Substitutions in an antibody Fv modelled against bacterial thioredoxin

The target was bacterial thioredoxin, a small protein that reduces disulfide bonds. The site lay beside its active-site cysteines and consisted mainly of loops, bordered by helix and strand residues.

Target sequence: MSDKAVELNDDNFEESIKSGKVVLVDFWAEWCGPCKMLTPIIDELAKDFEGKAIISKVNVDNSPNIAQKYSIRSIPSILFFKDGNVEEQMVGVVPKEEITKTINDLM

Starting Fv: VH: QVQLQQPGAELVQPGTSVRLSCKASGYTSTYSFIHWVKQRPGQGLEWIGEINTNNGNTNYNEKFKTKATLTVDKSSSTAYMQLSSLTSEDSAVYYCTRPKLFRGYLQYWGQGTLVTVSA VL: DIQMTQSPASLSASVGETVTITCRASGNIYGYLAWYQQKQGKSPQLLVYNADELEDGVPSRFSGSESGTQYSLKINSLQPEDFGSYYCQHGGGLALTFGSGTKLELK

Predicted complex (target, then binder):
């Protein structure tokens, strides 16, 4: 479980973002080619940050209300949460080192 | 069939404000974004900003942050854009648009409102 | 923000010709590019999204392509209804960015 992003949905999203850890959320869909380019980066981050930050994903087709709440207009989008609040966001495919720096800056 | 209804024209005086409307019809979905786009005569397209029609959250082009104010009335399915402190530079056609969901592309367009600012 | 450099600004062609319009992005946009057609006195209409996917109802004589940061719209065998203005648009960022437009005129 520890080397892949946690799937979030309506059942567990709110609890996760209020966990007290930094939570990265990758918004994606099956039809999104660029999202698939980001997937291996997100899975590496899940391994790198095991026990330190929560690395997660939301499928926008399965959980459209979460995507609506956070005004996700295009995917992939990455939101960074701390204590239930959005602290940073990235849109599009982003290099791993930029994501890593942002997680570390927020911890 | 999605339709975005806009008034055809507004004639306004410099230094005043105007509120443009965009009424959505032809669907029952409450999940949507409305974007606003400016086009001066003979010129290209400029994105003004967007509003989340469910919760009212906005995102503006920095150039328009003090010029435009976006609001929504969910009960009437109408989005609004107020333009303040009007000058001749604000004379343009203003489109409201609805994007392709999660794609960032503008799928449905209103017919546009021609705003003319004249003394 | 990503800048879109669109060329040419204007283009004259005859019915039956094949034309190509280009946009170059100032950075990698990973295929998040759309093309719009605007006929005189009308609203813009979406033609192509995700660089090469045709919107429903768009004739197959239109095609989009990507090479690095350069994006092209090709119109094979021009028809009388194809004359008008064309705009590219980047949709993968926090702000939407349009190219300056290309006016396609009947020679």
């Amino acid at each position: 479980m520890s080397d892949k992003a946690v799937e979030l949905n309506d059942d567990n999203f709110e609890e996760s973002i209020k966990s007290g850890k930094v939570v990265l959320v990758d918004f994606w869909a099956e039809w999104c080619g660029p999202c698939k380019m980001l997937t291996p980066i997100i899975d590496e981050l899940a391994k790198d940050f095991e026990g330190k930050a929560i690395i997660s994903k939301v499928n926008v087709d399965n959980s459209p209300n979460i995507a609506q709440k956070y005004s996700i207009r295009s995917i992939p989008s990455i939101l960074f949460f701390k204590d239930g609040n959005v602290e940073e966001q990235m849109v599009g495919v982003v290099p791993k080192e930029e994501i890593t720096k942002t997680i570390n800056d927020l911890m | 069939q999605v339709q975005l209804q806009q008034p055809g024209a507004e004639l306004v005086q410099p230094g005043t404000s105007v509120r443009l409307s965009c009424k959505a019809s032809g669907y029952t979905s409450t999940y949507s974004f409305i974007h606003w786009v400016k086009q001066r005569p003979g010129q290209g397209l400029e994105w003004i900003g967007e509003i989340n029609t469910n919760n009212g959250n906005t995102n503006y082009n920095e150039k328009f942050k003090t010029k435009a104010t976006l609001t929504v009335d969910k009960s009437s399915s109408t989005a609004y854009m107020q333009l303040s402190s009007l000058t001749s530079e604000d004379s343009a056609v203003y489109y409201c648009t609805r994007p392709k969901l999660f794609r960032g592309y503008l799928q449905y367009w209103g017919q546009g409102t021609l705003v003319t600012v004249s003394a | 923000d990503i800048q879109m450099t669109q060329s040419p600004a204007s283009l004259s062609a005859s019915v039956g010709e094949t034309v190509t319009i280009t946009c170059r992005a100032s950075g990698n946009i990973y295929g998040y590019l759309a093309w719009y057609q605007q006929k005189q006195g009308k609203s813009p209409q979406l033609l192509v999204y995700n660089a090469d996917e045709l919107e429903d109802g768009v004739p197959s004589r239109f095609s989009g392509s990507e090479s690095g940061t350069q994006y092209s719209l090709k119109i094979n065998s021009l028809q009388p209804e194809d004359f008008g203005s064309y705009y590219c648009q980047h949709g993968g960022g926090l702000a939407l960015t349009f190219g300056s437009g290309t006016k396609l005129e009947l020679k």

All structures and effects on binding were computed, not measured. Residues were numbered sequentially along each chain. Each mutant was built on and compared with the template, the best design up to that point.

The first mutant combined heavy N52K with light G93H/L94Y/L96Y. Heavy N52 had hydrogen-bonded to target Q68 and S71. The light G93 and L94 backbones had bonded to target R73, which light L96 grazed, and L94 had also contacted target Q89 and V91. In short, much worse binding was predicted. No reliable binding mode emerged, perhaps because the larger side chains crowded the interface.

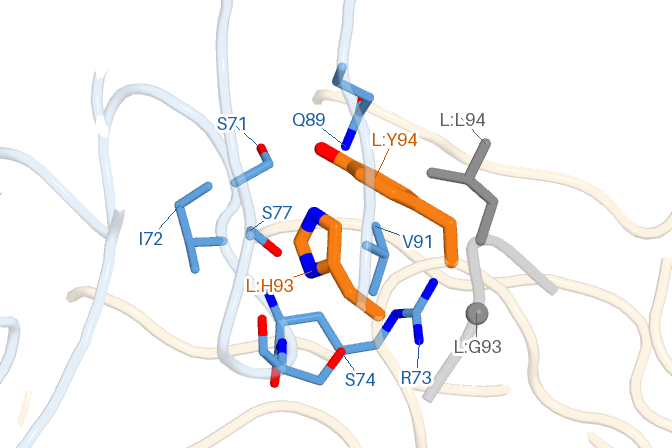
Light G93H/L94Y overlaid on the template's pose near target R73, Q89 and V91, with old side chains gray, new ones orange and target residues blue. The close-ups each come from a single predicted structure, whose polar contacts are dashed; the text goes by what most predictions agree on, which may be fewer bonds.

Heavy Y31K/F33Y was paired with light Y32F. Heavy Y31 had rested against target Q68, and heavy F33 against target S71, I72 and R73. Light Y32 had contacted target P34, I75 and P76 and bonded to the I75 backbone. Predicted affinity was greatly weakened. The Fv could not be placed with confidence, and the cause remained unassigned.

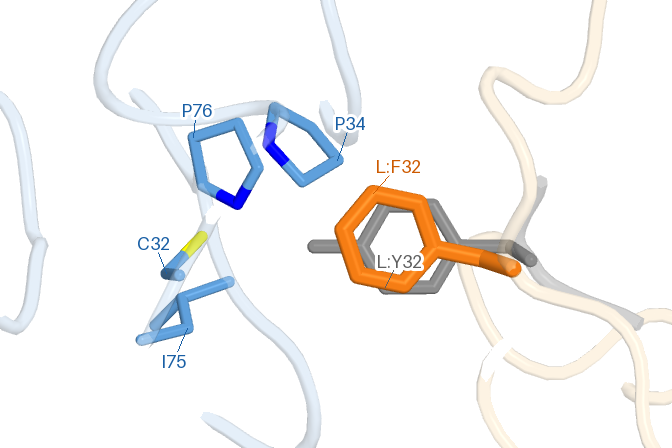
Light Y32F overlaid on the template's pose near target P34, I75 and P76.

Heavy N54G was examined with light L94E/A95P. Heavy N54 had contacted target Q68, while light L94 had spanned target R73, Q89 and V91, and light A95 had brushed R73. Modelled binding was sharply diminished, again without a dependable pose. Proline restricts the backbone and may have distorted light CDR3.

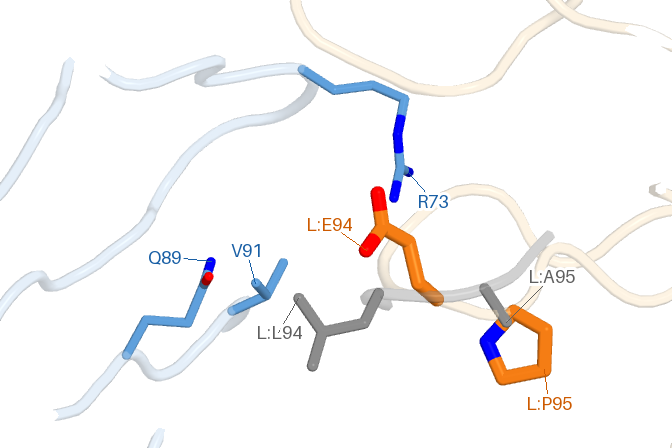
Light L94E/A95P overlaid on the template's pose near target R73, Q89 and V91.

In heavy P99F with light Y32M, the proline had made no steady contact, whereas the tyrosine had engaged target P34, I75 and P76. Computed affinity improved, and this mutant became the template. Heavy F99 lay against target R73, and light M32 against target P34 and G92. An aromatic ring suits arginine's flat, charged group, which may have outweighed the lost hydrogen bonds from light Y32 to target I75 and from the heavy F102 backbone to R73. Neither substitution was tested alone.

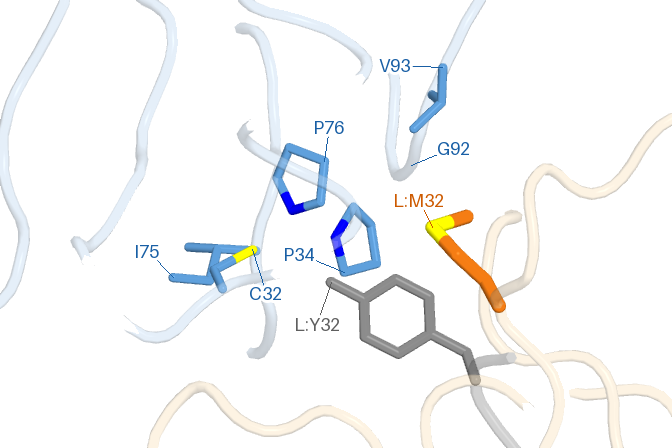
Light Y32M near target P34, I75, P76 and G92.

Light N50Y/A95D replaced an asparagine touching target P34 and an alanine at the fringe of target R73. Predicted binding was essentially indistinguishable from that of the template, which was retained. Light Y50 additionally reached target W31, and the heavy F102 backbone regained its bond with R73, without evident benefit. Light D95 formed no salt bridge, apparently being too peripheral.

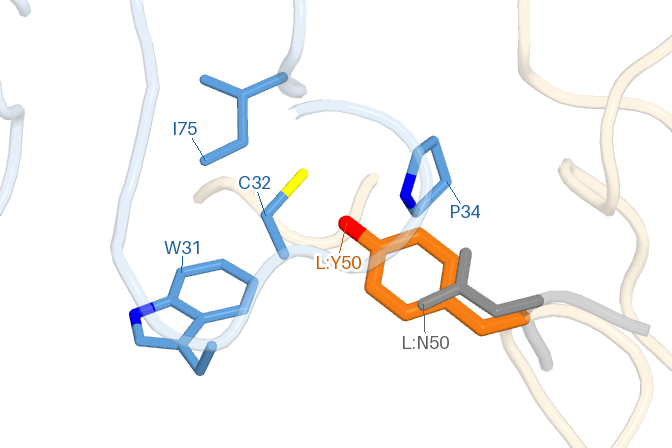
Light N50Y near target W31 and P34.

In light G31S/G92D/L94Y, G31 had lacked steady contacts, G92 had shared a backbone hydrogen bond with target G92, and L94 had engaged target R73 and Q89. The likely result was much worse binding. Light Y94 bonded to the target Q89 backbone, but the bonds from light 92 to target G92 and light 94 to R73 disappeared, and heavy F102 left target I75. Such close backbone pairing may have needed glycine at light 92.

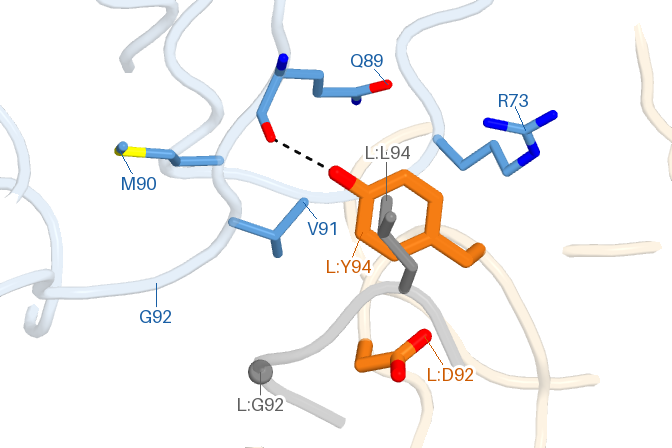
Light G92D/L94Y near target R73, Q89, V91 and G92.

Heavy F33D/G104L was combined with light G93S. Heavy F33 had covered target S71, I72 and R73, heavy G104 had skimmed target R73 and S74, and the light G93 backbone had bonded to R73. Affinity was predicted to weaken greatly, and no credible pose was found. Aspartate could in principle pair with arginine, but probably could not replace the ring's broad surface; either glycine substitution might also have interfered.

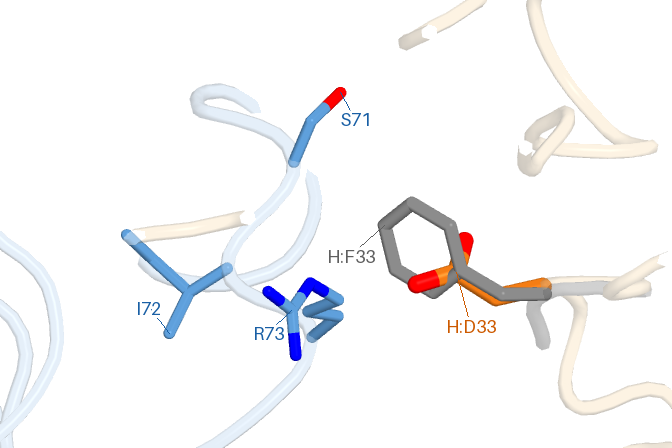
Heavy F33D overlaid on the template's pose near target S71, I72 and R73.

Heavy F102Y was examined alone. The phenylalanine had nestled among target W31, V60, A67, I72 and I75, with a backbone bond to I75. Modelled binding was enhanced, and the substitution was carried forward. Tyrosine kept these contacts and restored the backbone bond with target R73, while light G93 gained one with target V91. The hydroxyl had no identified partner, so the benefit may have come from subtly different seating of the ring.

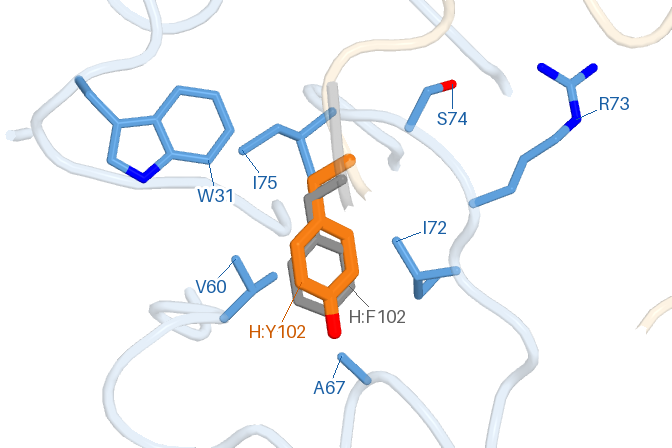
Heavy F102Y among target W31, V60, A67, I72 and I75.

Heavy E50I/R103N with light L96F removed the salt bridge from heavy E50 to target R73, along with heavy R103, which had lain against target W31, and light L96, at the edge of R73. Computed affinity declined steeply, leaving no trustworthy pose. Loss of the charge pair was a plausible cause, although this mutant did not isolate it.

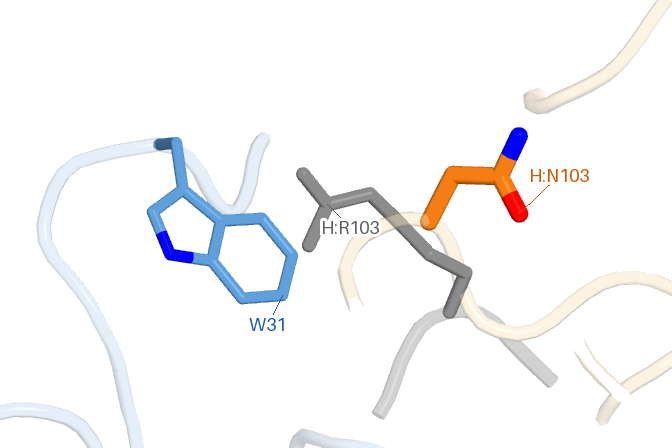
Heavy R103N overlaid on the template's pose near target W31.

Heavy F99W/Y102E altered the ring against target R73 and the ring in the hydrophobic patch around target W31, V60 and I75. The mutant was expected to bind far more loosely than the template. Heavy W99 kept the R73 contact and bonded to its backbone, but heavy E102 merely grazed W31 and lost its backbone bonds. A charged side chain was probably a poor match for this nonpolar surface.

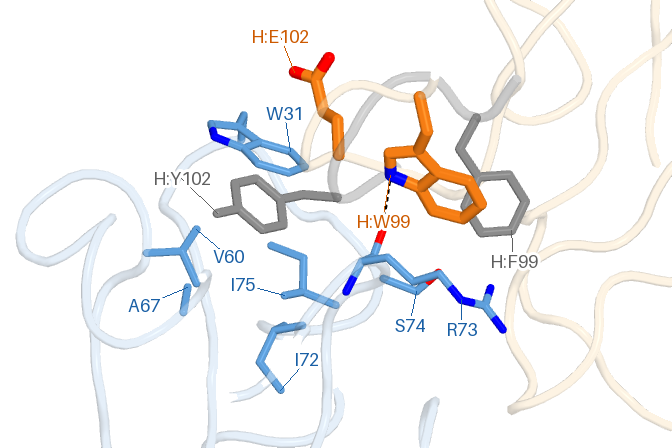
Heavy F99W/Y102E near target W31, V60, I72, R73 and I75.

Heavy G104N was joined with light L94K/A95T. Heavy G104 and light A95 had only brushed target S74 and R73, respectively, while light L94 had engaged target R73 and Q89. The prediction was better binding, and this became the template. Light K94 kept the backbone bond to R73, bonded to the Q89 backbone and lay along target V91, although light G93 lost its V91 bond. Lysine's long chain and polar tip may have suited this strand. Heavy N104 and light T95 made no steady contacts, but indirect contributions could not be excluded.

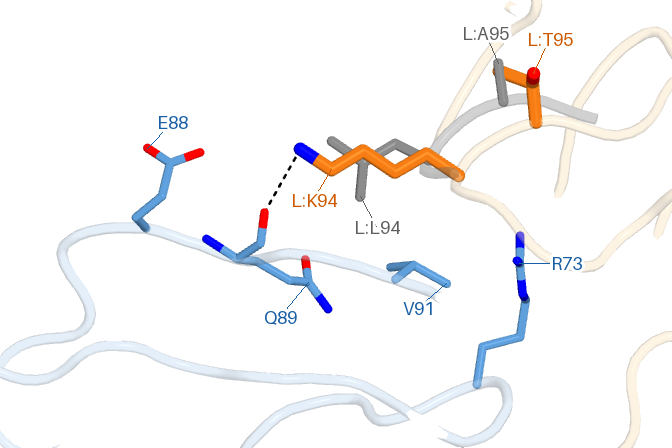
Light L94K/A95T near target R73, Q89 and V91.

Heavy E50S changed only the glutamate that lay against target R73 and formed a salt bridge with it. Predicted affinity was severely weakened, and no convincing complex was obtained. Together with the mutant containing heavy E50I, this suggested that neither a small polar nor a hydrophobic residue could replace the carboxylate.

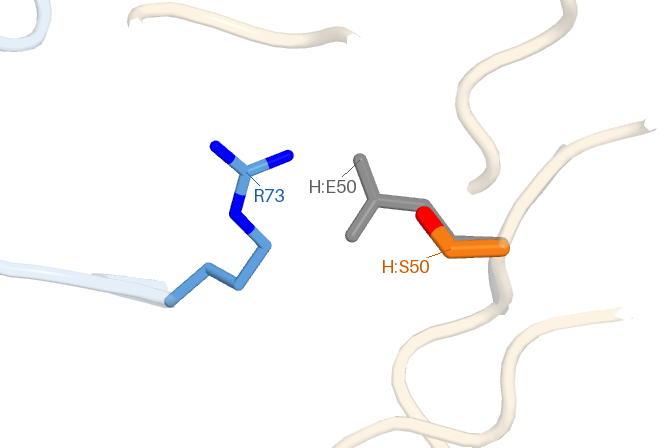
Heavy E50S overlaid on the template's pose near target R73.

Heavy S32D was examined at a position without steady target contacts. Modelled binding was practically unaffected, and the template stood. Light G92 gained a backbone bond with target G92, but the aspartate itself found no partner, presumably being too distant.

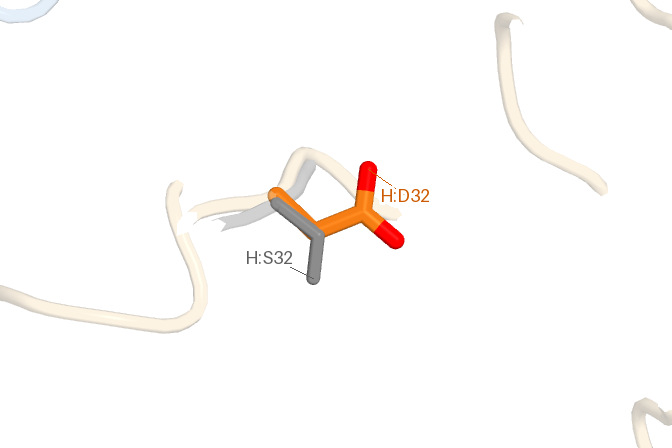
Heavy S32D, with no target residue close enough to be drawn.

Heavy Y31F/Y102F was paired with light G91S. Heavy Y31 had contacted target Q68 and bonded to the target I72 backbone, heavy Y102 had filled the hydrophobic patch, and light G91 had skimmed target R73. Computed affinity declined markedly. Heavy F31 lost the I72 bond, consistent with removal of the hydroxyl, and light S91 made no steady contact. Heavy F102 bonded to the R73 backbone but lost target I75. This agreed with the earlier preference for tyrosine at heavy 102, although all three substitutions could have contributed.

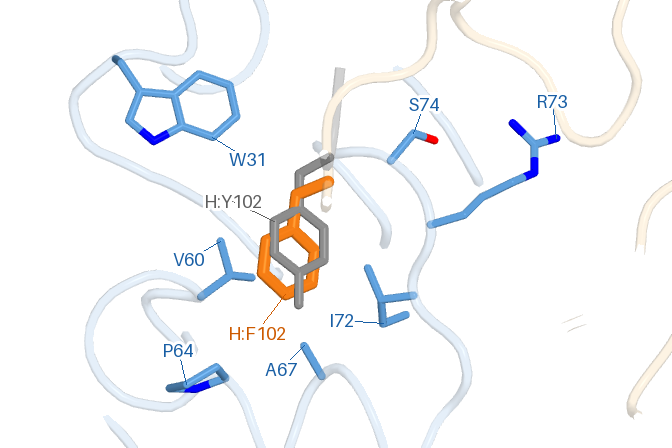
Heavy Y102F near target W31, V60, A67, I72 and R73.

Heavy S29L/K100E/Q107K was combined with light G91E. None of the heavy residues had steadily touched the target, and light G91 had only bordered target R73. Binding was predicted to be tighter, and the mutant became the template. Light E91 formed a salt bridge with R73 and a hydrogen bond to target S74, while heavy E100 grazed R73 and heavy L29 and K107 remained out of contact. Heavy N104 now reached S74, and light Y30 shifted from target M37 toward target G92 and V93. Added negative charge around R73 was the likeliest explanation, though no substitution was isolated.

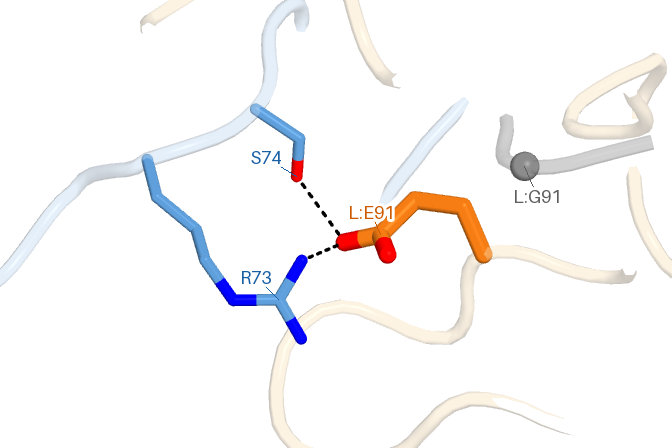
Light G91E near target R73 and S74.

Heavy F99D/E100Q replaced the ring lying against target R73 and S74 and the glutamate at the margin of R73. Much worse binding was predicted, and the template was kept. Heavy D99 only brushed R73, and heavy Q100 made no steady contact. Heavy L101 and Y102 also stopped packing against R73, and heavy N104 lost its bond to the target I75 backbone. The ring may have both covered the arginine and braced heavy CDR3.

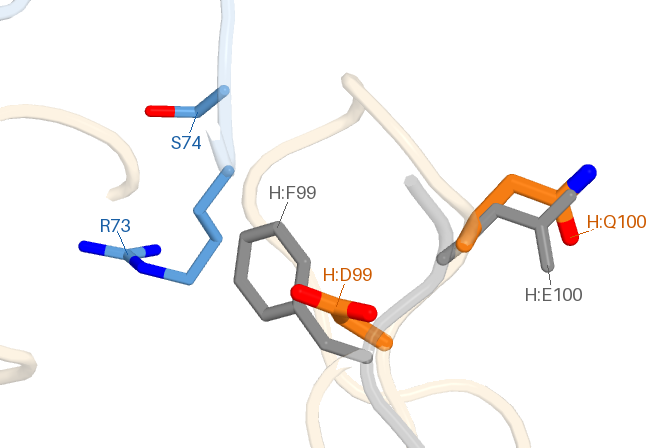
Heavy F99D/E100Q near target R73 and S74.

The best design carried heavy S29L/P99F/K100E/F102Y/G104N/Q107K and light Y32M/G91E/L94K/A95T. It had a confidently modelled interface and was predicted to bind far better than the starting Fv.

Final Fv: VH: QVQLQQPGAELVQPGTSVRLSCKASGYTLTYSFIHWVKQRPGQGLEWIGEINTNNGNTNYNEKFKTKATLTVDKSSSTAYMQLSSLTSEDSAVYYCTRFELYRNYLKYWGQGTLVTVSA VL: DIQMTQSPASLSASVGETVTITCRASGNIYGMLAWYQQKQGKSPQLLVYNADELEDGVPSRFSGSESGTQYSLKINSLQPEDFGSYYCQHEGGKTLTFGSGTKLELK

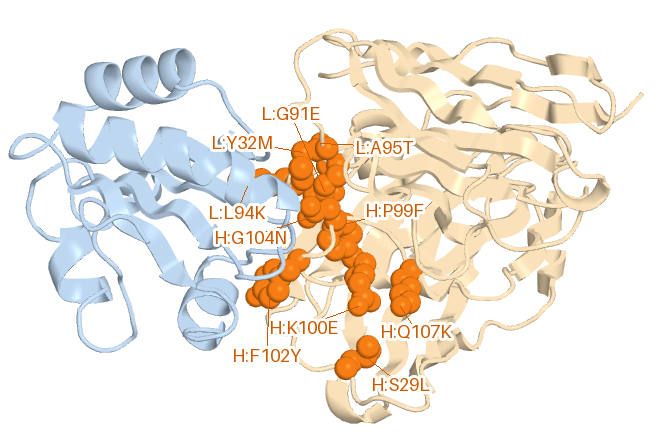
The final complex, with the target pale blue, the Fv pale orange and side chains differing from the start shown as orange spheres.

Overall, the predictions favored enclosing target R73 with carboxylates at heavy 50 and light 91, phenylalanines at heavy 33 and 99, and a backbone bond from light G93. They favored tyrosine at heavy 102 against target W31, V60, I72 and I75, the clearest single improvement. At the edges, heavy Y31 bonded to the target I72 backbone, while light Y30 and M32 together covered target V91 to P95. The clearest thing to avoid was removing heavy E50. Mutants that replaced the rings at heavy 33, 99 or 102 with acids, or enlarged the glycines at light 92 or 93, also fared poorly in the models, though always alongside other substitutions. Added acids appeared useful only where they could reach R73 without displacing an aromatic contact.